User: The target is a TusA-related sulfurtransferase from Halanaerobium.

Target sequence: MTIVIDCIGDPCPLPLIKTERRLRKLNSGEQICLQIDHNCALNIIPEWARKKGFQVKVEKTPYLEWNIYIKKVQKKQVQEEVVLKEQKNQ

Starting nanobody, numbered sequentially along the chain: QVQLQESGGGLVQAGGSLRLSCAASGTIDSNYGMGWYRQAPGKEREFVATITWLGGARYADSVKGRFTISRDNAKNTVYLQMNSLKPEDTAVYYCAVFPILHPYEGYWGQGTQVTVSS

Predicted structure:
């Protein structure tokens, strides 16, 4: 399930605010598609979202806009992280 | 699956105005953006304006402040109001409809000629 967030024409920091608010409600396996036209958001949001543990993909469109896809990490990645910690403690 | 019908082009004197329309047939919903592009003779097609379902609009710097894009979602129609026209705006104007989540699978119109005389 992909939820589109329209940030075209928004001044900074509004795209980050909209993104943060929606991500709080995001279920595992869901993602958002953030539509942006501003370099400030492009430079900040992907790194910010990755630090929060989300998967991020940035797509330049033929329309001179960007789609930023932000997806909640699935159970699979958490499982791999636990296995690595157990190996390290052995 | 989507067909586009442009209208509103023509000949106008510099400083004049034109309003372009593009009606989309077929199924258009909130997952589709719409826009305008133009191509002058001997040049590549260039971006003019786009608009999202909720009205978020983006413009090329060369037309900002002079052109206004709008859409009527009930009619599946996008408009381009062109004010303060210059001879440099002379081109074939193309309507585009694009799936937001599959942006490289967009649809294009046949184009409408806009000619601005000095």

Reply: All structures and binding effects here are computed predictions, not experimental findings.

User: The first step is G56Y+Y104F, in the binder's CDR2 and CDR3. The start has no reliable pose, so their contacts are unknown. Claim: this variant binds better. Agree or disagree?

Reply: Disagree; it is predicted to bind worse. Its pose is also uncertain, so contacts offer no explanation. The start remains the reference, the best design so far.

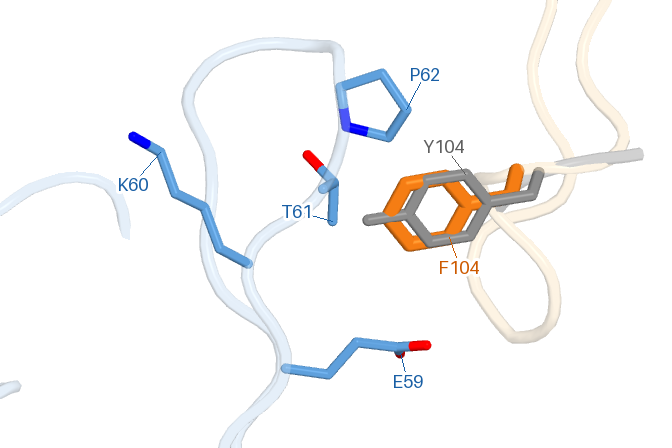
Y104F beside target E59, K60, T61 and P62, with the old side chain gray, the new one orange and target residues blue. Dashes in these pictures mark polar contacts in a single prediction; the discussion ignores those that don't recur across predictions.

User: What's the binding outcome of G56N alone?

Reply: A predicted improvement, making this the reference. N56 has no consistent target contact, so any effect may be indirect, perhaps from restricting a flexible glycine site.

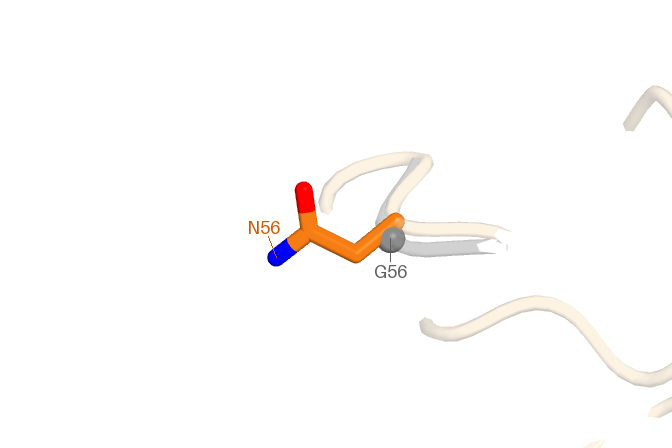
G56N, with the old binder laid onto the new pose and no target residue close enough to draw.

User: In CDR3, P103 rests against target E59, T61 and Y63, with a backbone hydrogen bond to Y63. Any binding benefit from P103Y?

Reply: None. It's a large predicted liability, and no reliable pose remains. Proline's rigid ring may hold the loop in shape for these contacts.

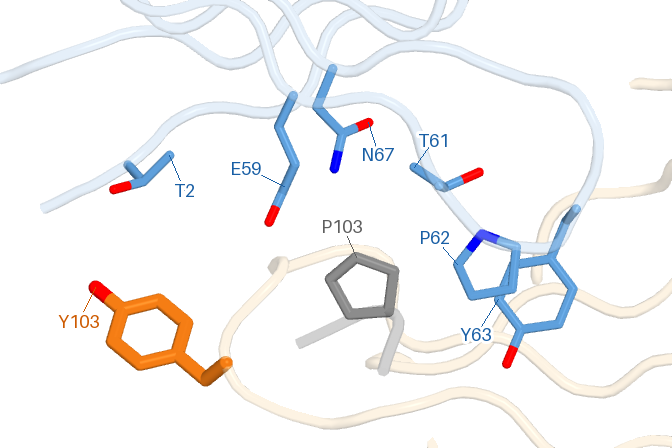
P103Y laid onto the earlier pose, near target E59, T61 and Y63.

User: Binder Y104 lies against target E59. Is complex formation favoured or disfavoured by Y104W?

Reply: Disfavoured in the prediction, with the pose now uncertain. The larger indole may fit poorly here.

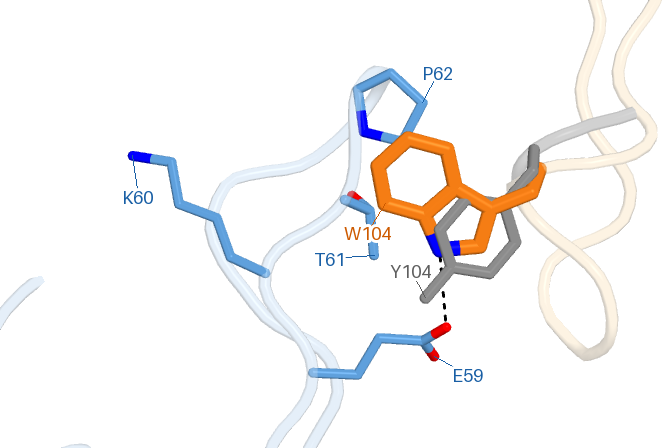
Y104W beside target E59, K60, T61 and P62.

User: Back at the proline touching target E59, T61 and Y63, tell me whether P103V affects binding.

Reply: It seems to: predicted binding weakens sharply, without a dependable pose. Valine is close to proline in size, so the backbone constraint probably matters beyond bulk.

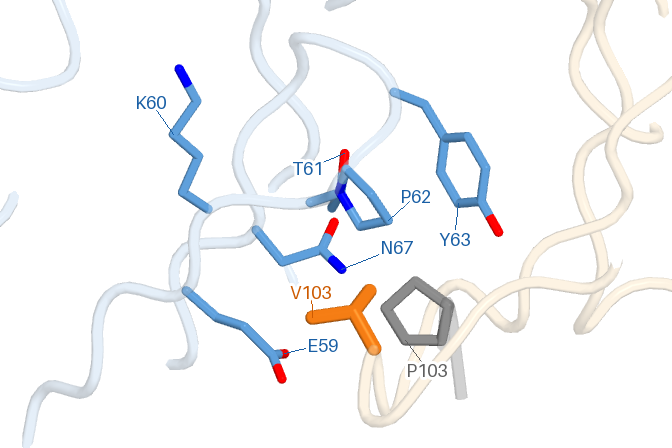
P103V near target E59, T61 and Y63.

User: In CDR3, L101 sits on target T2, V4 and C33. Claim: L101G is a better binder than the reference. Agree or disagree?

Reply: Disagree; modelled binding is far worse and the pose is unresolved. Glycine likely leaves this largely nonpolar strand surface uncovered and loosens the loop.

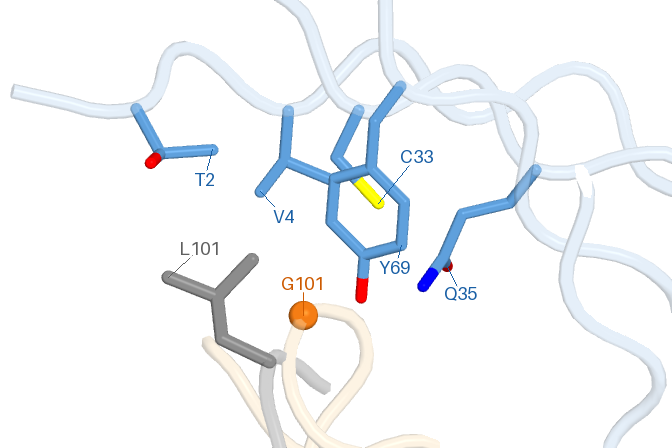
L101G near target T2, V4 and C33.

User: F98, also in CDR3, leans on target Y63. What's the outcome of F98V?

Reply: A predicted reduction in binding, with no trustworthy pose. Valine probably cannot replace a broad ring against the tyrosine.

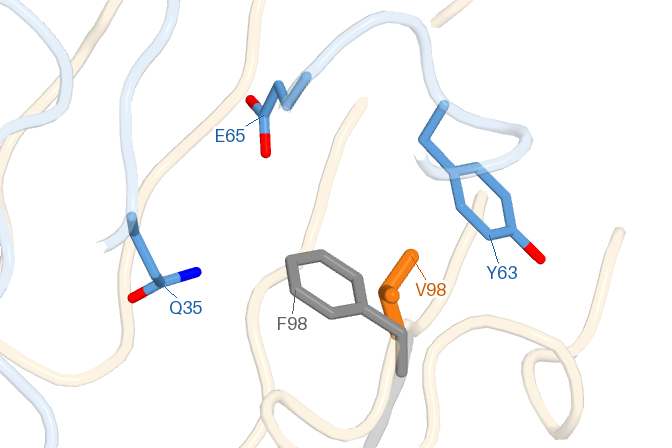
F98V near target Q35, Y63 and E65.

User: Any benefit from R58N+F98I+I100T+L101F? R58, in CDR2, touches target I8. F98 meets target Y63, and L101 covers T2, V4 and C33. Binder I100 contacts target V4 and Q35 and makes a backbone hydrogen bond to N67.

Reply: None. It's a severe predicted liability, and the binder has no clear placement. Four contacting residues change together, so none can be singled out.

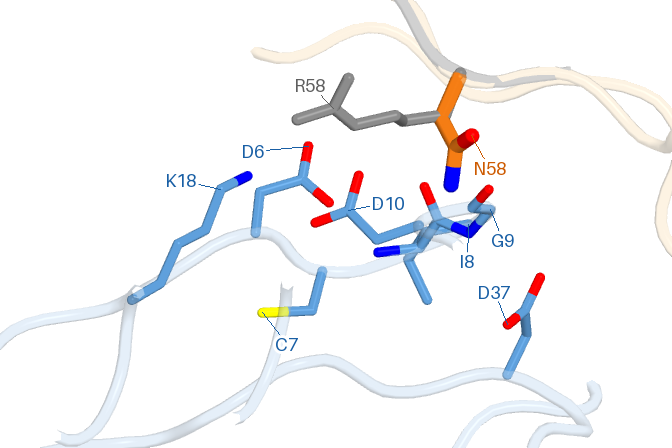
R58N laid onto the earlier pose, near target D6, I8 and D37.

User: Is complex formation favoured by F98V+I100F+P103S+Y104F? Together the old residues touch target V4, Q35, N67 and the E59 to Y63 stretch.

Reply: Strongly disfavoured in the model, with no settled pose. F98V already hurts alone, as do the earlier replacements of P103, so both are plausible contributors.

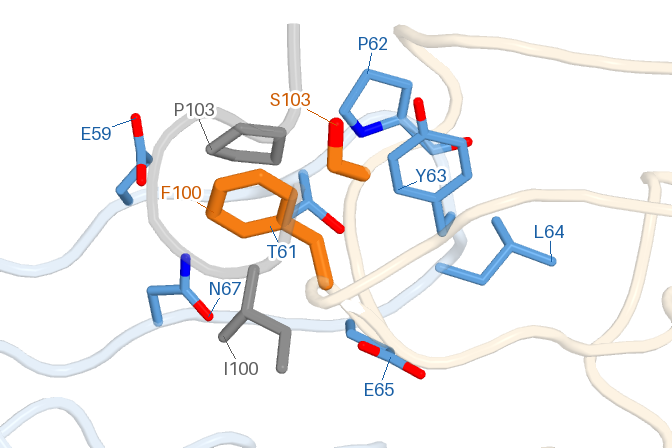
I100F+P103S laid onto the earlier pose, near target E59, T61, Y63 and N67.

User: Tell me whether F98W+I100V affects binding. The old residues touch target Y63, and V4, Q35 and N67, respectively.

Reply: It seems to: predicted binding improves greatly, and this becomes the reference. W98 and V100 keep the same partners, while P103 stops packing against target Y63. Tryptophan may offer the tyrosine more surface, and valine may fit more snugly, but their effects aren't separated.

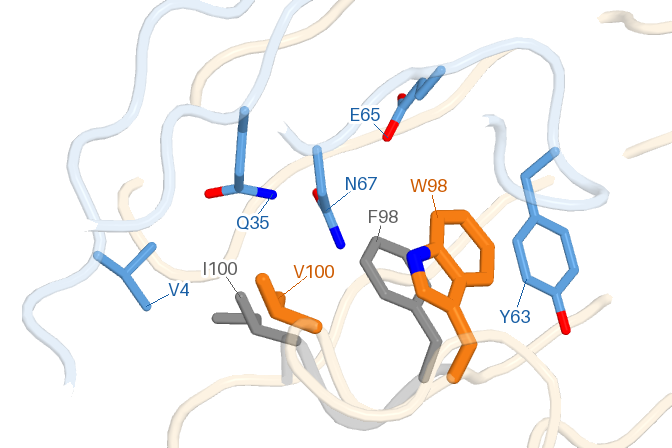
F98W+I100V with target V4, Q35, Y63 and N67.

User: In CDR2, T50 hydrogen-bonds to target E65, while L101 still covers target T2, V4 and C33. Claim: T50I+L101V binds better. Agree or disagree?

Reply: Disagree; it is expected to bind far worse. I50 touches target E65 without the hydrogen bond. V101 keeps target T2 and gains a backbone hydrogen bond to Y69, but loses V4 and C33. An unpartnered carboxylate or the shorter reach could be responsible.

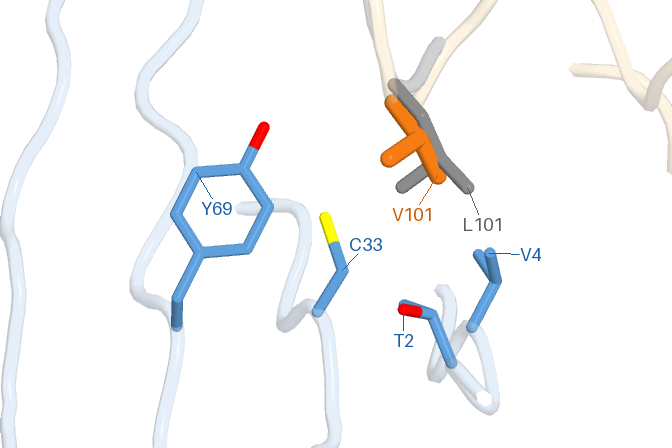
L101V near target T2, V4, C33 and Y69.

User: Binder T52 and N56 now both hydrogen-bond to target D6, and T52 touches I8. P103 contacts target E59, T61 and Y63. Y104 touches target E59 and P62 and hydrogen-bonds to K60's backbone. What's the outcome of T52I+N56S+P103A+Y104I?

Reply: A large predicted reduction, leaving the pose undefined. Isoleucine cannot make either side-chain hydrogen bond, and the proline is gone, so several causes are possible.

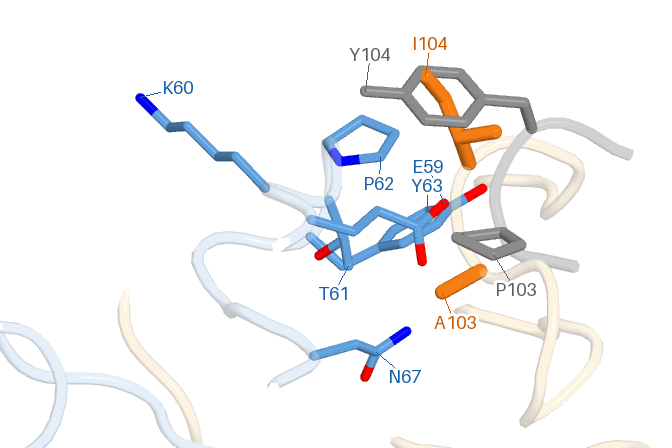
P103A+Y104I near target E59, K60, P62 and Y63.

User: Any benefit from G33R+N56R+V100I+L101I? G33, in CDR1, has no regular contact. N56 bonds to target D6, and V100 and L101 cover the strands around target V4.

Reply: None; the predicted loss is large. R33 forms salt bridges with target D6 and E65 and a hydrogen bond to Q35. However, R56 only grazes target D6 and I8, and T52 loses its bond to D6. I100 gives up target Q35, and I101 gives up C33 while bonding to Y69. The new salt bridges apparently cannot offset the disruption.

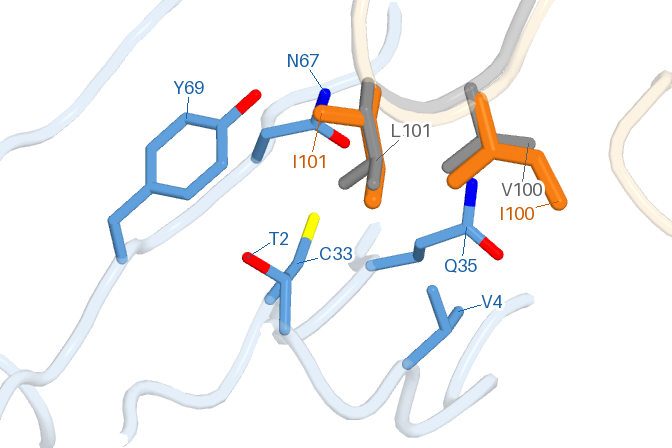
V100I+L101I near target T2, V4, C33 and Q35.

User: In CDR2, L54 just brushes target D6, and W98 rests on target Y63. Is complex formation favoured by L54N+W98F?

Reply: Disfavoured, by the prediction. N54 gains a hydrogen bond to target D6, and F98 still meets Y63, but binder Y37 and A96 lose contacts with that tyrosine. This fits a preference for tryptophan at 98 without isolating it.

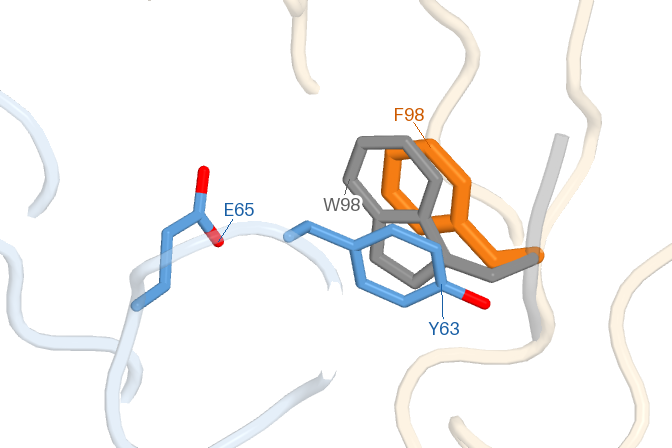
W98F near target Y63 and E65.

User: Tell me whether T50N+V100W affects binding. T50 bonds to target E65, and V100 contacts target V4, Q35 and N67.

Reply: It seems to: computed binding weakens greatly, and no credible pose emerges. Tryptophan may overcrowd valine's site, though T50N could contribute.

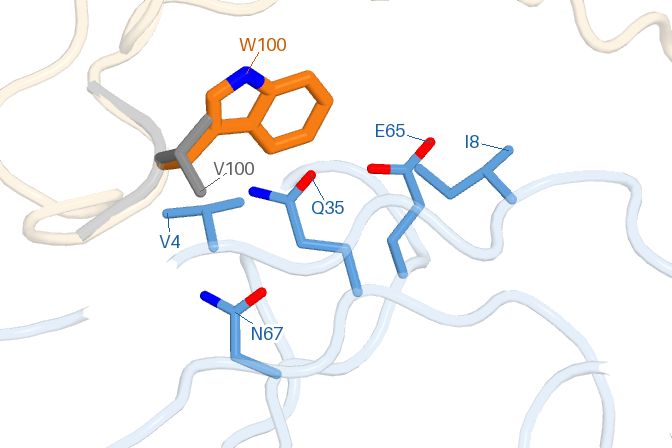
V100W near target V4, Q35 and N67.

User: Claim: T50H+T52K+V100S+P103Q beats the reference. The threonines bond to target E65 and D6, V100 sits on V4 and Q35, and P103 on E59 and T61. Agree or disagree?

Reply: Disagree; it is predicted to bind much worse, with an uncertain pose. Positive charge near acidic residues may not make up for losing compact side chains and the proline.

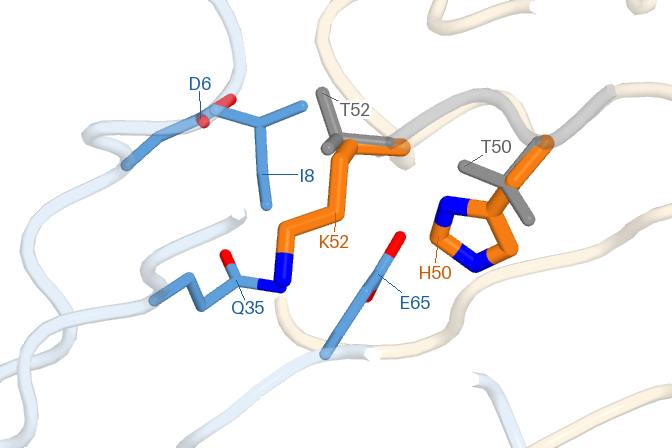
T50H+T52K laid onto the earlier pose, near target D6, I8 and E65.

User: What's the outcome of L54N+N56D? L54 skims target D6, and N56 hydrogen-bonds to it.

Reply: A steep predicted reduction, without a reliable pose. D56 would replace a hydrogen-bond donor with a negative charge beside target D6, so repulsion is likely, although L54N accompanies it.

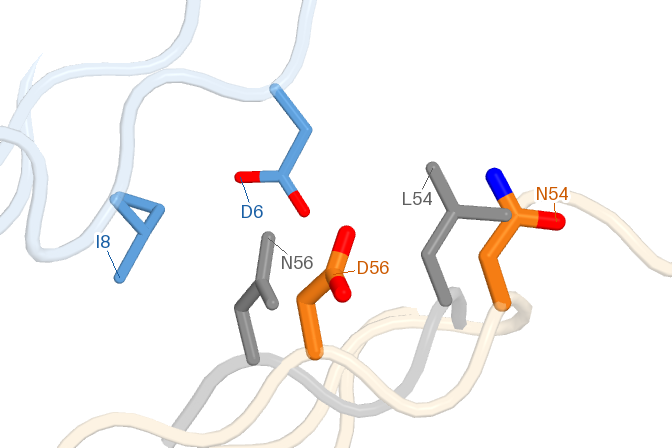
L54N+N56D near target D6 and I8.

User: Any benefit from G33K+T50I+H102K+G106F? G33 and H102 lack consistent contacts, T50 bonds to target E65, and G106, in CDR3, scarcely reaches target Y63.

Reply: Yes, a large predicted benefit, giving a new reference. K33 forms a salt bridge with target E65 and a hydrogen bond to Q35. K33, I50 and F106 all press against target Y63, while binder Y37 loses its contacts there and K102 finds no steady partner. Lysine may take over threonine's role at E65, which would explain why T50I is tolerated here, but no substitution is isolated.

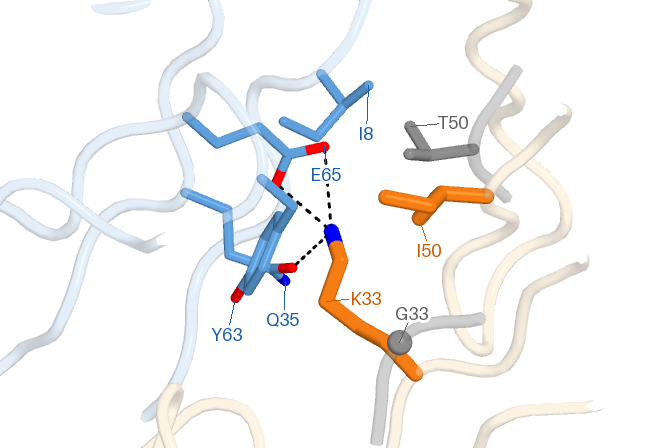
G33K+T50I with target Q35, Y63 and E65.

User: V100 contacts target V4, Q35 and N67, and L101 now covers target T2, V4, C33 and Y69. Is complex formation favoured by V100G+L101Y?

Reply: Strongly disfavoured in the model. G100 keeps the backbone hydrogen bond to target N67 but loses V4 and Q35. Y101 still covers target T2, V4 and C33, with a backbone hydrogen bond to Y69. The gap left at 100 is a likely cause.

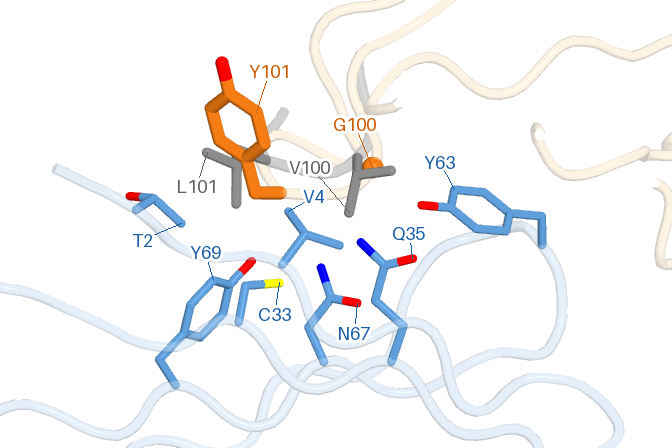
V100G+L101Y near target V4, Q35, N67 and Y69.

User: Which design is best overall, and what does this target want?

Reply: The best carries G33K+T50I+G56N+F98W+I100V+H102K+G106F. It is predicted to bind far better than the start, with a confidently modelled interface.

Final sequence: QVQLQESGGGLVQAGGSLRLSCAASGTIDSNYKMGWYRQAPGKEREFVAIITWLGNARYADSVKGRFTISRDNAKNTVYLQMNSLKPEDTAVYYCAVWPVLKPYEFYWGQGTQVTVSS

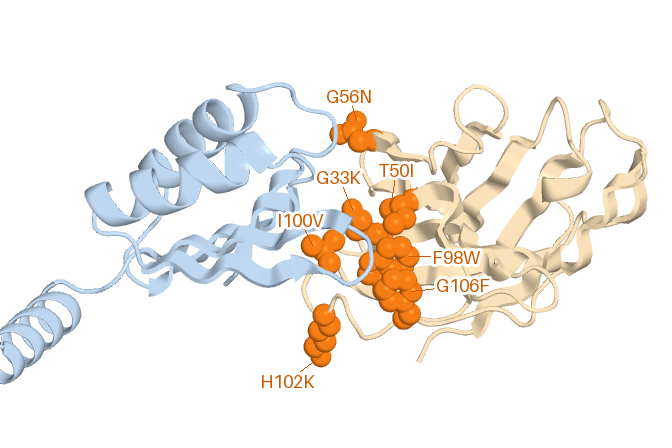
The final complex, with the target pale blue, the binder pale orange and side chains differing from the start as orange spheres.

The predictions favour surrounding target Y63 with aromatic and aliphatic surface, here from binder W98, F106, I50 and K33. On the target's strands, they favour a small branched residue at binder 100 against V4 and Q35, and leucine at 101 across T2, V4, C33 and Y69. Along target E59 to Y63, they favour keeping binder P103 and Y104.

The target's acidic residues appear to want well-placed partners: neutral donors T52 and N56 for D6, and positive K33 and R58 for E65. Several of these preferences rest on combined substitutions, so they are tentative.

The predictions argue against replacing P103, shrinking 98 or 101, and enlarging Y104. Less directly, they argue against glycine or bulky rings at 100, negative charge beside target D6, and adding salt bridges at the expense of existing packing.